# Design review: a minibinder against a DUF961 domain-containing protein

The target is a DUF961 domain-containing protein.

Target sequence: MLKLNQLIIDAPATVGDHFRFLGFKPAYEYANGQPTQKIKGYRCEVVMLDRGYSTLYVTVPQAPENLAFDSPVVVKDLVLKAYVISGKCRIVATASSIEALTVE

Starting binder sequence: GPQDAAEDAANAGVTFTVEEIMNRIQALVEAELGDKIDKDVEEAFDDILEHVVTEVDAAGGTVSFRTMRKFVRSFARILQEIIARKRAAQ

Co-folded model of the target and the binder:
Amino acid sequence: MLKLNQLIIDAPATVGDHFRFLGFKPAYEYANGQPTQKIKGYRCEVVMLDRGYSTLYVTVPQAPENLAFDSPVVVKDLVLKAYVISGKCRIVATASSIEALTVE
Amino acid sequence: GPQDAAEDAANAGVTFTVEEIMNRIQALVEAELGDKIDKDVEEAFDDILEHVVTEVDAAGGTVSFRTMRKFVRSFARILQEIIARKRAAQ
């Protein structure tokens, strides 16, 4: 049987491609099922302008640089995976980077 | 310890998906807080979900009982720390 997390999700079609940046915090590596103090990446909070201004958390390998609160951003190479946990859909999102949106 | 070793032997060959691990973690949250889940607990839940996804994907889609138990125990400790901080702030 095909499982939900095996689907290839079209990220722009699912969450749009217009985002505002709200900040980030380190995401720590786990060893033996427990968190360590080694930073694995950075968990970024963005607002999905195309989906009722809902929040999406996106993990990137490097801390975003020079991003102001509530600034427009581009989420590069956004990948979504979906899981059903206790009857509710949960989205896990990763990206290669989050960068300032440069409007000409 | 020896109780863990006996449990590991009893569950040898039993494997767990992301959903099965996270269902157990969600059950801990519901047992402790019912429907009154706050931002700190939601953040901890989302954080461990990402880590479970990472480890389960690296293992080819499932992990052992031992690995599942470690995730569940780690979250239980985190949850108790969050609850303790809230009581101290009252």

All structures and binding outcomes described here are computed predictions, not measurements.

## Round 1: p.Met22Ile + p.Glu43Phe

Binder Met22, in helix 2, rests against target Ile85, while Glu43, in helix 3, forms a salt bridge with target Lys25. Relative to the parent sequence, here the starting design, the pair greatly weakens the predicted association and is dropped. No reliable binding mode emerges. Lost packing or lost charge pairing could be responsible, but this round cannot separate them.

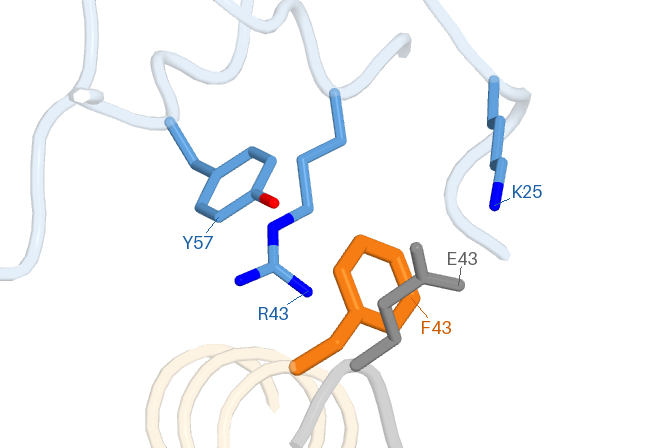
The p.Glu43Phe change, with the old side chain in gray, the new one in orange, and target Lys25, Arg43 and Tyr57 in blue. Dashes in these pictures mark polar contacts in a single prediction; the discussion ignores those that don't recur across predictions.

## Round 2: p.Val18Ala + p.Thr54Gln

Binder Val18, in helix 2, touches target Tyr83, and Thr54, in helix 3, hydrogen-bonds to target Lys40. Versus the parent sequence, this variant is predicted to bind about equally well, so the parent stays. Ala18 has no persistent contact, Gln54 keeps the bond while also leaning on Lys40, and binder His51 gains packing against target Tyr28. The changes may each be harmless or may cancel out.

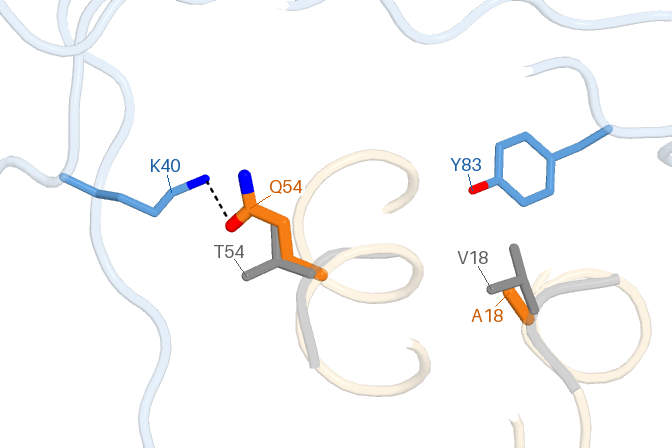
The p.Val18Ala + p.Thr54Gln changes with target Tyr83 and Lys40.

## Round 3: p.Ile48Val

Binder Ile48, in helix 3, lies against target Tyr30. Set against the parent sequence, the variant is practically indistinguishable in predicted binding and is not retained. The shorter valine no longer touches the target consistently, suggesting that this contact contributes little.

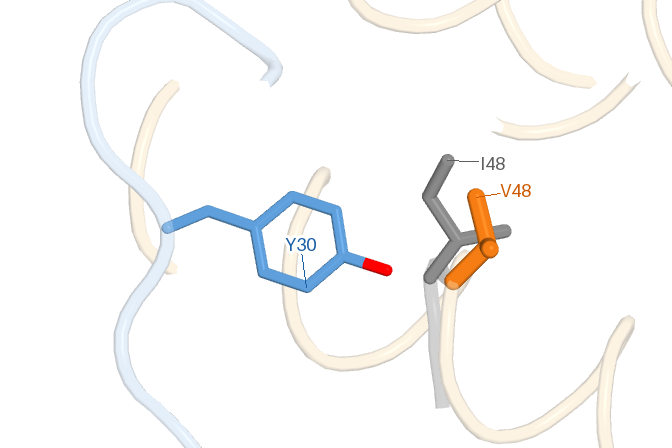
The p.Ile48Val change beside target Tyr30.

## Round 4: p.Leu49Glu + p.Ser74Asn

Binder Leu49, in helix 3, sits among target Ile85, Arg90 and Val92. Ser74, in helix 4, hydrogen-bonds to the target's Gly33 backbone and touches its Gln34. Relative to the parent sequence, the pair sharply weakens the modelled association and is discarded. The binder cannot be placed with confidence. Burying a carboxylate beside hydrophobic side chains is a plausible cause, although Asn74 may contribute.

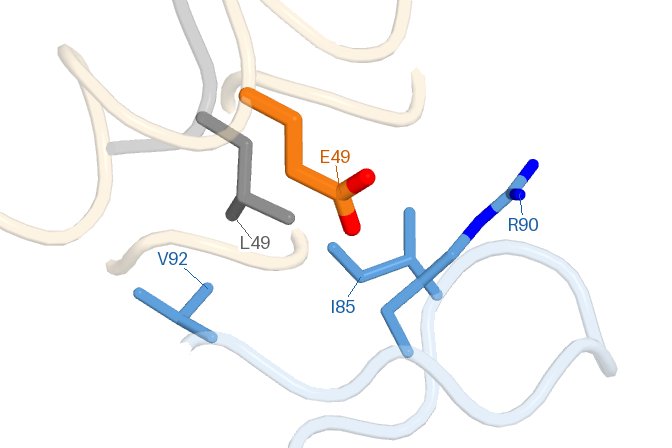
The p.Leu49Glu change among target Ile85, Arg90 and Val92.

## Round 5: p.Met22Asn

Binder Met22, which contacts target Ile85, now changes alone. Versus the parent sequence, the variant is expected to be a much weaker binder, so methionine stays. The complex has no dependable predicted arrangement. A short polar amide is probably a poor substitute for a long nonpolar side chain against isoleucine.

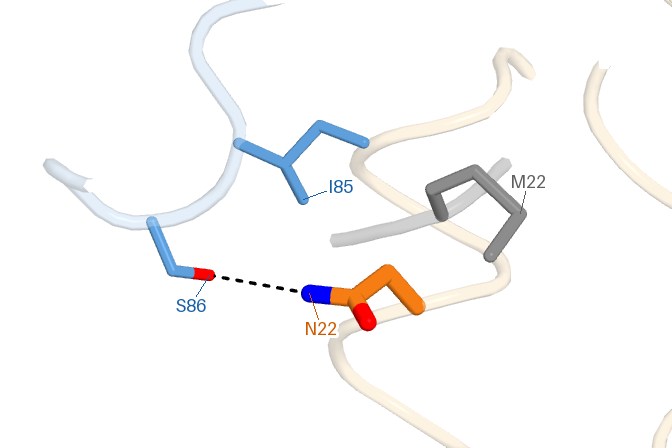
The p.Met22Asn change near target Ile85 and Ser86.

## Round 6: p.Val53Leu

Binder Val53, in helix 3, meets the ring of target Tyr83. Compared with the parent sequence, the variant shows inferior predicted binding and is set aside. Its placement is too uncertain to assign new contacts. Since both residues are hydrophobic, leucine's extra length or different branching may be the problem.

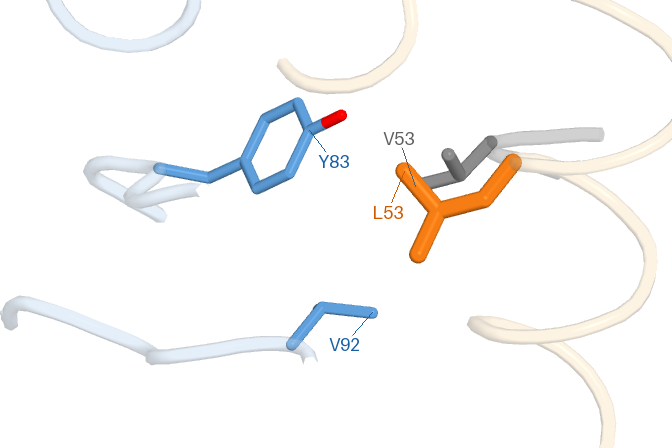
The p.Val53Leu change with target Tyr83 and Val92.

## Round 7: p.His51Ile

Binder His51, in helix 3, hydrogen-bonds to the target's Tyr28 backbone and Lys40, and lies against its Tyr30 and Lys40. Relative to the parent sequence, the change leaves the predicted association essentially unaltered and is not kept. Ile51 retains only the Tyr30 contact, so histidine's hydrogen bonds seem to bring little net benefit.

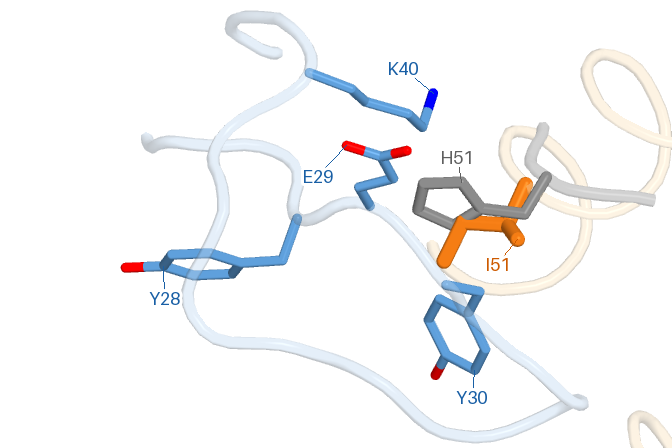
The p.His51Ile change with target Tyr28, Glu29, Tyr30 and Lys40.

## Round 8: p.Met22Phe + p.Gln26Tyr

In binder helix 2, Met22 packs against target Ile85, while Gln26 only grazes target Ile85, Ser86 and Arg90. Versus the parent sequence, this variant is predicted to be by far the weaker binder and is dropped. No trustworthy complex results. Two aromatic rings one turn apart may crowd the target, but neither can be blamed individually.

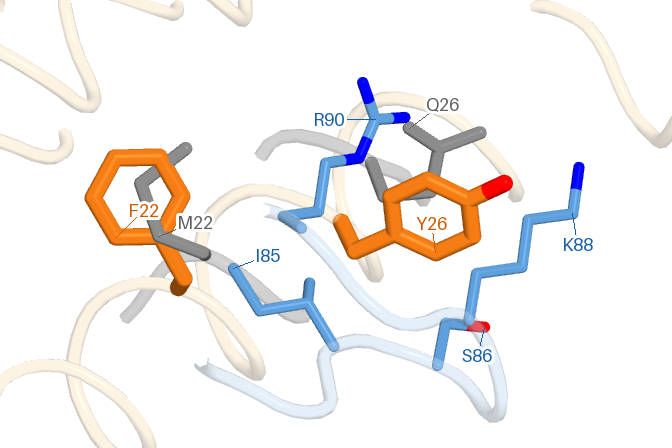
The p.Met22Phe + p.Gln26Tyr changes with target Ile85, Ser86, Lys88 and Arg90.

## Round 9: p.Glu19Asn

Binder Glu19, in helix 2, leans on target Tyr83. Set against the parent sequence, the variant has much the same computed binding, and the parent stands. Asn19 instead hydrogen-bonds to the backbone of target Val84. Elsewhere, binder Glu55 and Thr67 gain contacts with target Asn32, and binder Lys70 with target Gln34, without any evident advantage.

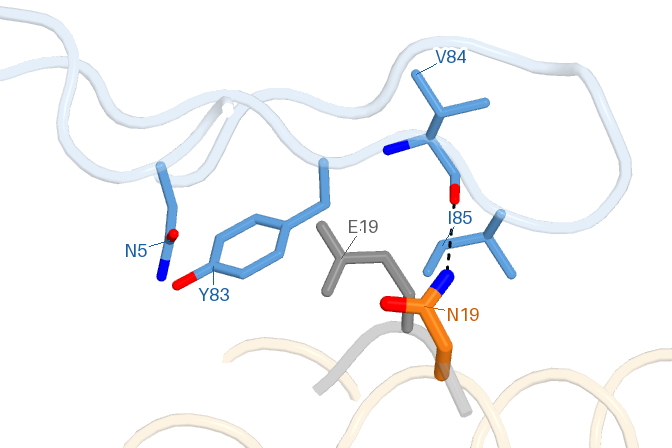
The p.Glu19Asn change with target Asn5, Tyr83, Val84 and Ile85.

## Round 10: p.His51Asn

Binder His51, which engages target Tyr28, Tyr30 and Lys40, becomes a smaller amide. Relative to the parent sequence, the change greatly strengthens the predicted association and is carried forward.

Asn51 gives up the Tyr28 backbone bond and the packing against Lys40, but still touches Tyr30 and hydrogen-bonds to Lys40. Binder Lys39 gains a salt bridge to target Glu45, binder Phe45 reaches target Ile85, and binder Glu55 bonds to the backbone of target Asn32. Being compact, unlike histidine, and polar, unlike isoleucine, asparagine may let helix 3 settle better while holding Lys40.

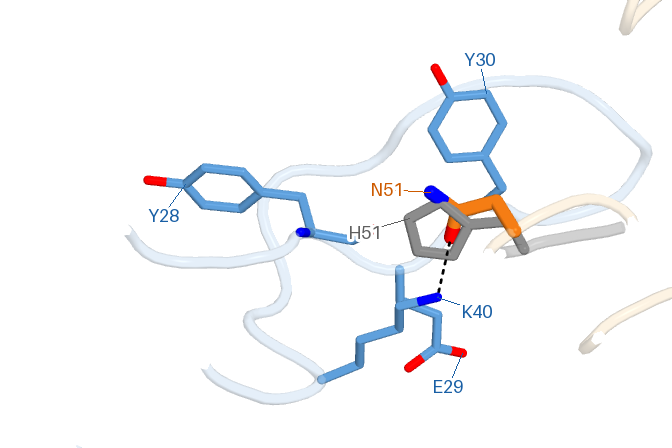
The p.His51Asn change with target Tyr28, Glu29, Tyr30 and Lys40.

## Round 11: p.Met22Ile

In the Asn51 parent sequence, binder Met22 still rests on target Ile85. Versus that parent, the variant is predicted to be a far weaker binder and is rejected. Ile22 also touches Ile85, but binder Phe45 loses its contact there, and binder Gln26 trades packing against target Ser86 for a hydrogen bond. Hydrophobicity alone seems insufficient: methionine's flexible, unbranched shape probably matters too.

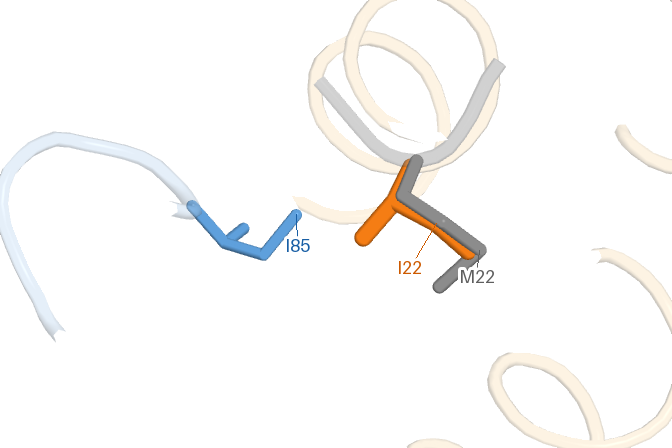
The p.Met22Ile change beside target Ile85.

## Round 12: p.Asp47Trp

Binder Asp47, in helix 3, forms a salt bridge with target Arg43. Compared with the parent sequence, the variant has markedly inferior modelled binding, so aspartate stays. Trp47 lies against target Tyr30, which binder Asn51 no longer touches. Binder Lys39 also loses its bridge to target Glu45, and binder Glu50 its packing against target Thr59. Beyond removing a charge pair, the bulky ring probably disturbs how the helix sits.

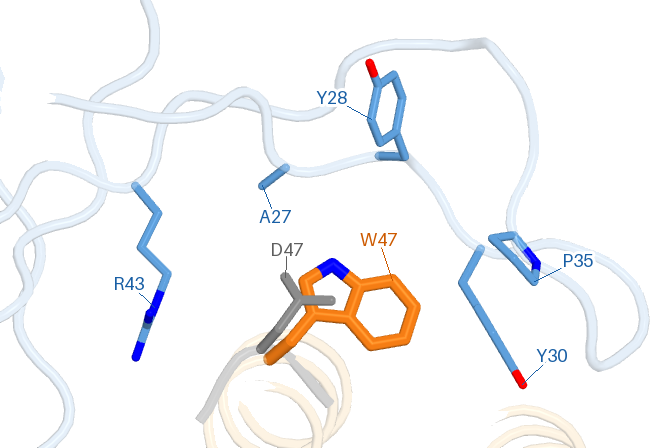
The p.Asp47Trp change with target Ala27, Tyr28, Tyr30, Pro35 and Arg43.

## Round 13: p.Asp46Gln + p.Thr54Asp

In the parent's helix 3, Asp46 forms a salt bridge with target Arg90, and Thr54 now only brushes target Lys40. Relative to the parent sequence, the pair greatly strengthens the computed association, and both changes are adopted.

Gln46 rests on target Tyr57 and hydrogen-bonds to the backbone of target Ile91, while Asp54 forms a salt bridge with Lys40. Binder Glu50 shifts its packing from target Thr59 to Val92. Glutamine offers more reach and a hydrogen-bond donor, and aspartate complements lysine's charge. Either or both could explain the gain.

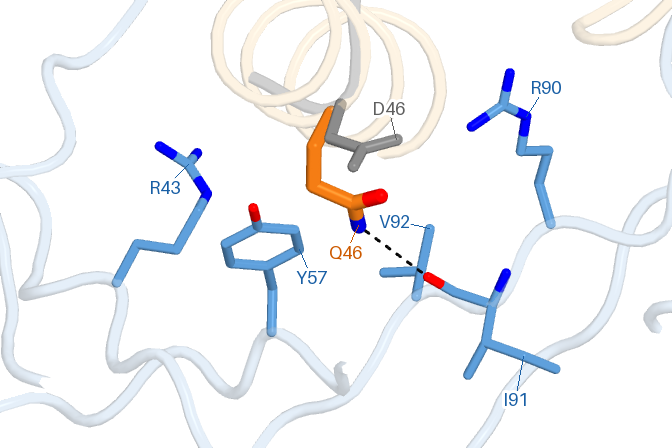
The p.Asp46Gln change with target Arg43, Tyr57, Arg90, Ile91 and Val92.

## Round 14: p.Glu55Asp

Binder Glu55, in helix 3, hydrogen-bonds to the target backbone at Asn32 and Gly33 and lies against Asn32. Versus the parent sequence, the variant is expected to be about as good a binder and is not taken up. Asp55 makes no lasting target contact, probably because it is shorter, so these loop interactions appear dispensable.

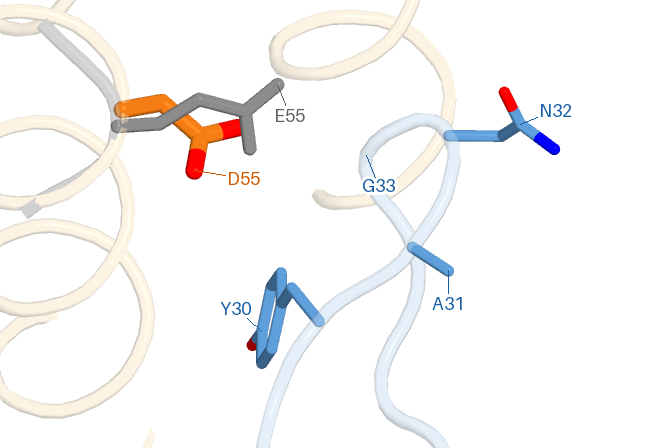
The p.Glu55Asp change with target Tyr30, Ala31, Asn32 and Gly33.

## Round 15: p.Val18Trp + p.Asp57Gln

Binder Val18 touches target Tyr83, and Asp57, in helix 3, forms a salt bridge with target Lys81. Set against the parent sequence, the variant has far inferior predicted binding and is discarded.

Trp18 still meets Tyr83, but Gln57 loses the bridge and merely skims target Asn5. Binder Gln26 and Glu30 gain polar contacts with target Arg90 and Lys88, respectively, while binder Gln46 loses its packing against target Tyr57, and binder Glu50 its bridge to target Arg43. Added bulk, lost charge or both may shift the binder at the expense of helix 3.

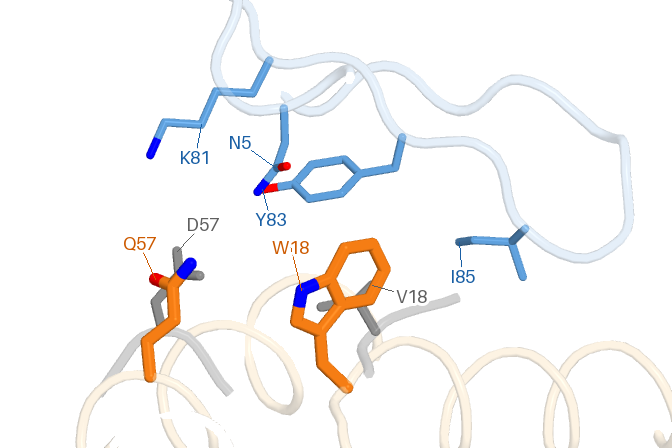
The p.Val18Trp + p.Asp57Gln changes with target Asn5, Lys81, Tyr83 and Ile85.

## Round 16: p.Lys70Asn

Binder Lys70, in helix 4, lies along the target loop at Asn32, Gly33 and Gln34. Relative to the parent sequence, the change strengthens the predicted association and is kept. Asn70 hydrogen-bonds to the Asn32 backbone while still touching Gly33 and Gln34. Binder Glu55 gains packing against target Tyr30 and Ala31, and binder Thr67 against target Asn32. A short amide probably suits the loop's backbone better than a long, charged lysine.

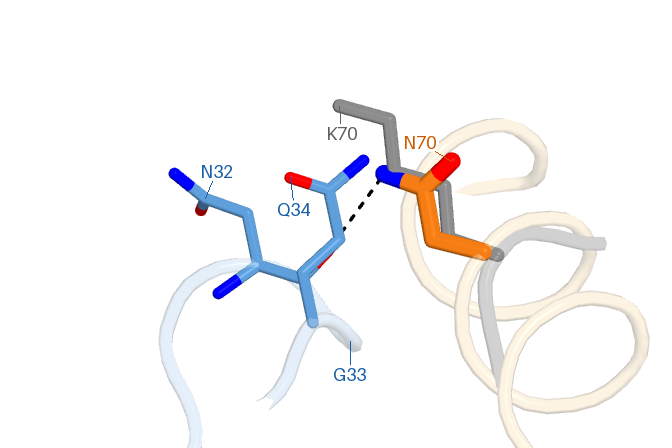
The p.Lys70Asn change with target Asn32, Gly33 and Gln34.

## Round 17: p.Leu49Phe

Binder Leu49 nestles against target Ile85, Arg90 and Val92. Versus the parent sequence, the variant is predicted to be a roughly equal binder, so leucine remains. Phe49 keeps the Arg90 and Val92 contacts and exchanges target Ile85 for Tyr83 and Ile91. The site apparently accommodates a larger hydrophobic group without rewarding it.

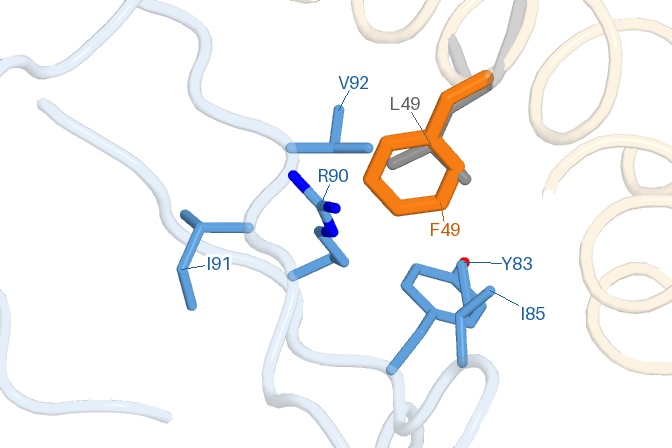
The p.Leu49Phe change with target Tyr83, Ile85, Arg90, Ile91 and Val92.

## The final design

The best of the series is the round 16 variant, carrying p.Asp46Gln + p.His51Asn + p.Thr54Asp + p.Lys70Asn. It is predicted to bind far better than the starting design, and its interface is modelled with confidence.

Final binder sequence: GPQDAAEDAANAGVTFTVEEIMNRIQALVEAELGDKIDKDVEEAFQDILENVVDEVDAAGGTVSFRTMRNFVRSFARILQEIIARKRAAQ

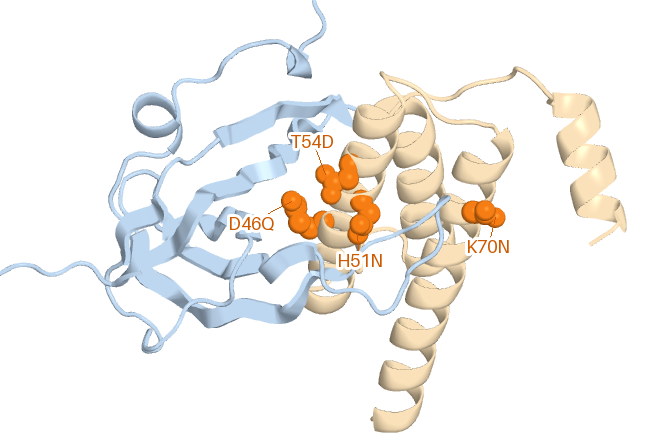
The whole final complex, with the target in pale blue, the binder in pale orange, and side chains that differ from the start as orange spheres.

## What this target wants from a binder

The predictions favor well-fitted hydrophobic side chains against the target strands bearing Tyr83, Ile85 and Val92: methionine at binder position 22, valine at 53, and leucine or phenylalanine at 49.

Nearby, the preferred design matches the target's basic residues with acids. Binder Asp47 and Glu50 pair with target Arg43, and binder Glu43, Asp54 and Asp57 with target Lys25, Lys40 and Lys81, respectively, although no round isolates the value of a single bridge. The predictions also favor amides: binder Asn51 at target Tyr30 and Lys40, binder Asn70 at the target's Asn32 backbone, and binder Gln46, tested only alongside Asp54, at the target's Ile91 backbone. Binder positions 19, 48 and 55 tolerate the shorter residues tried.

The predictions argue against isoleucine or asparagine at binder position 22, leucine at 53 and tryptophan at 47. They also disfavor the binder combinations Glu49 with Asn74, Phe22 with Tyr26, and Trp18 with Gln57, without showing which member of each is responsible.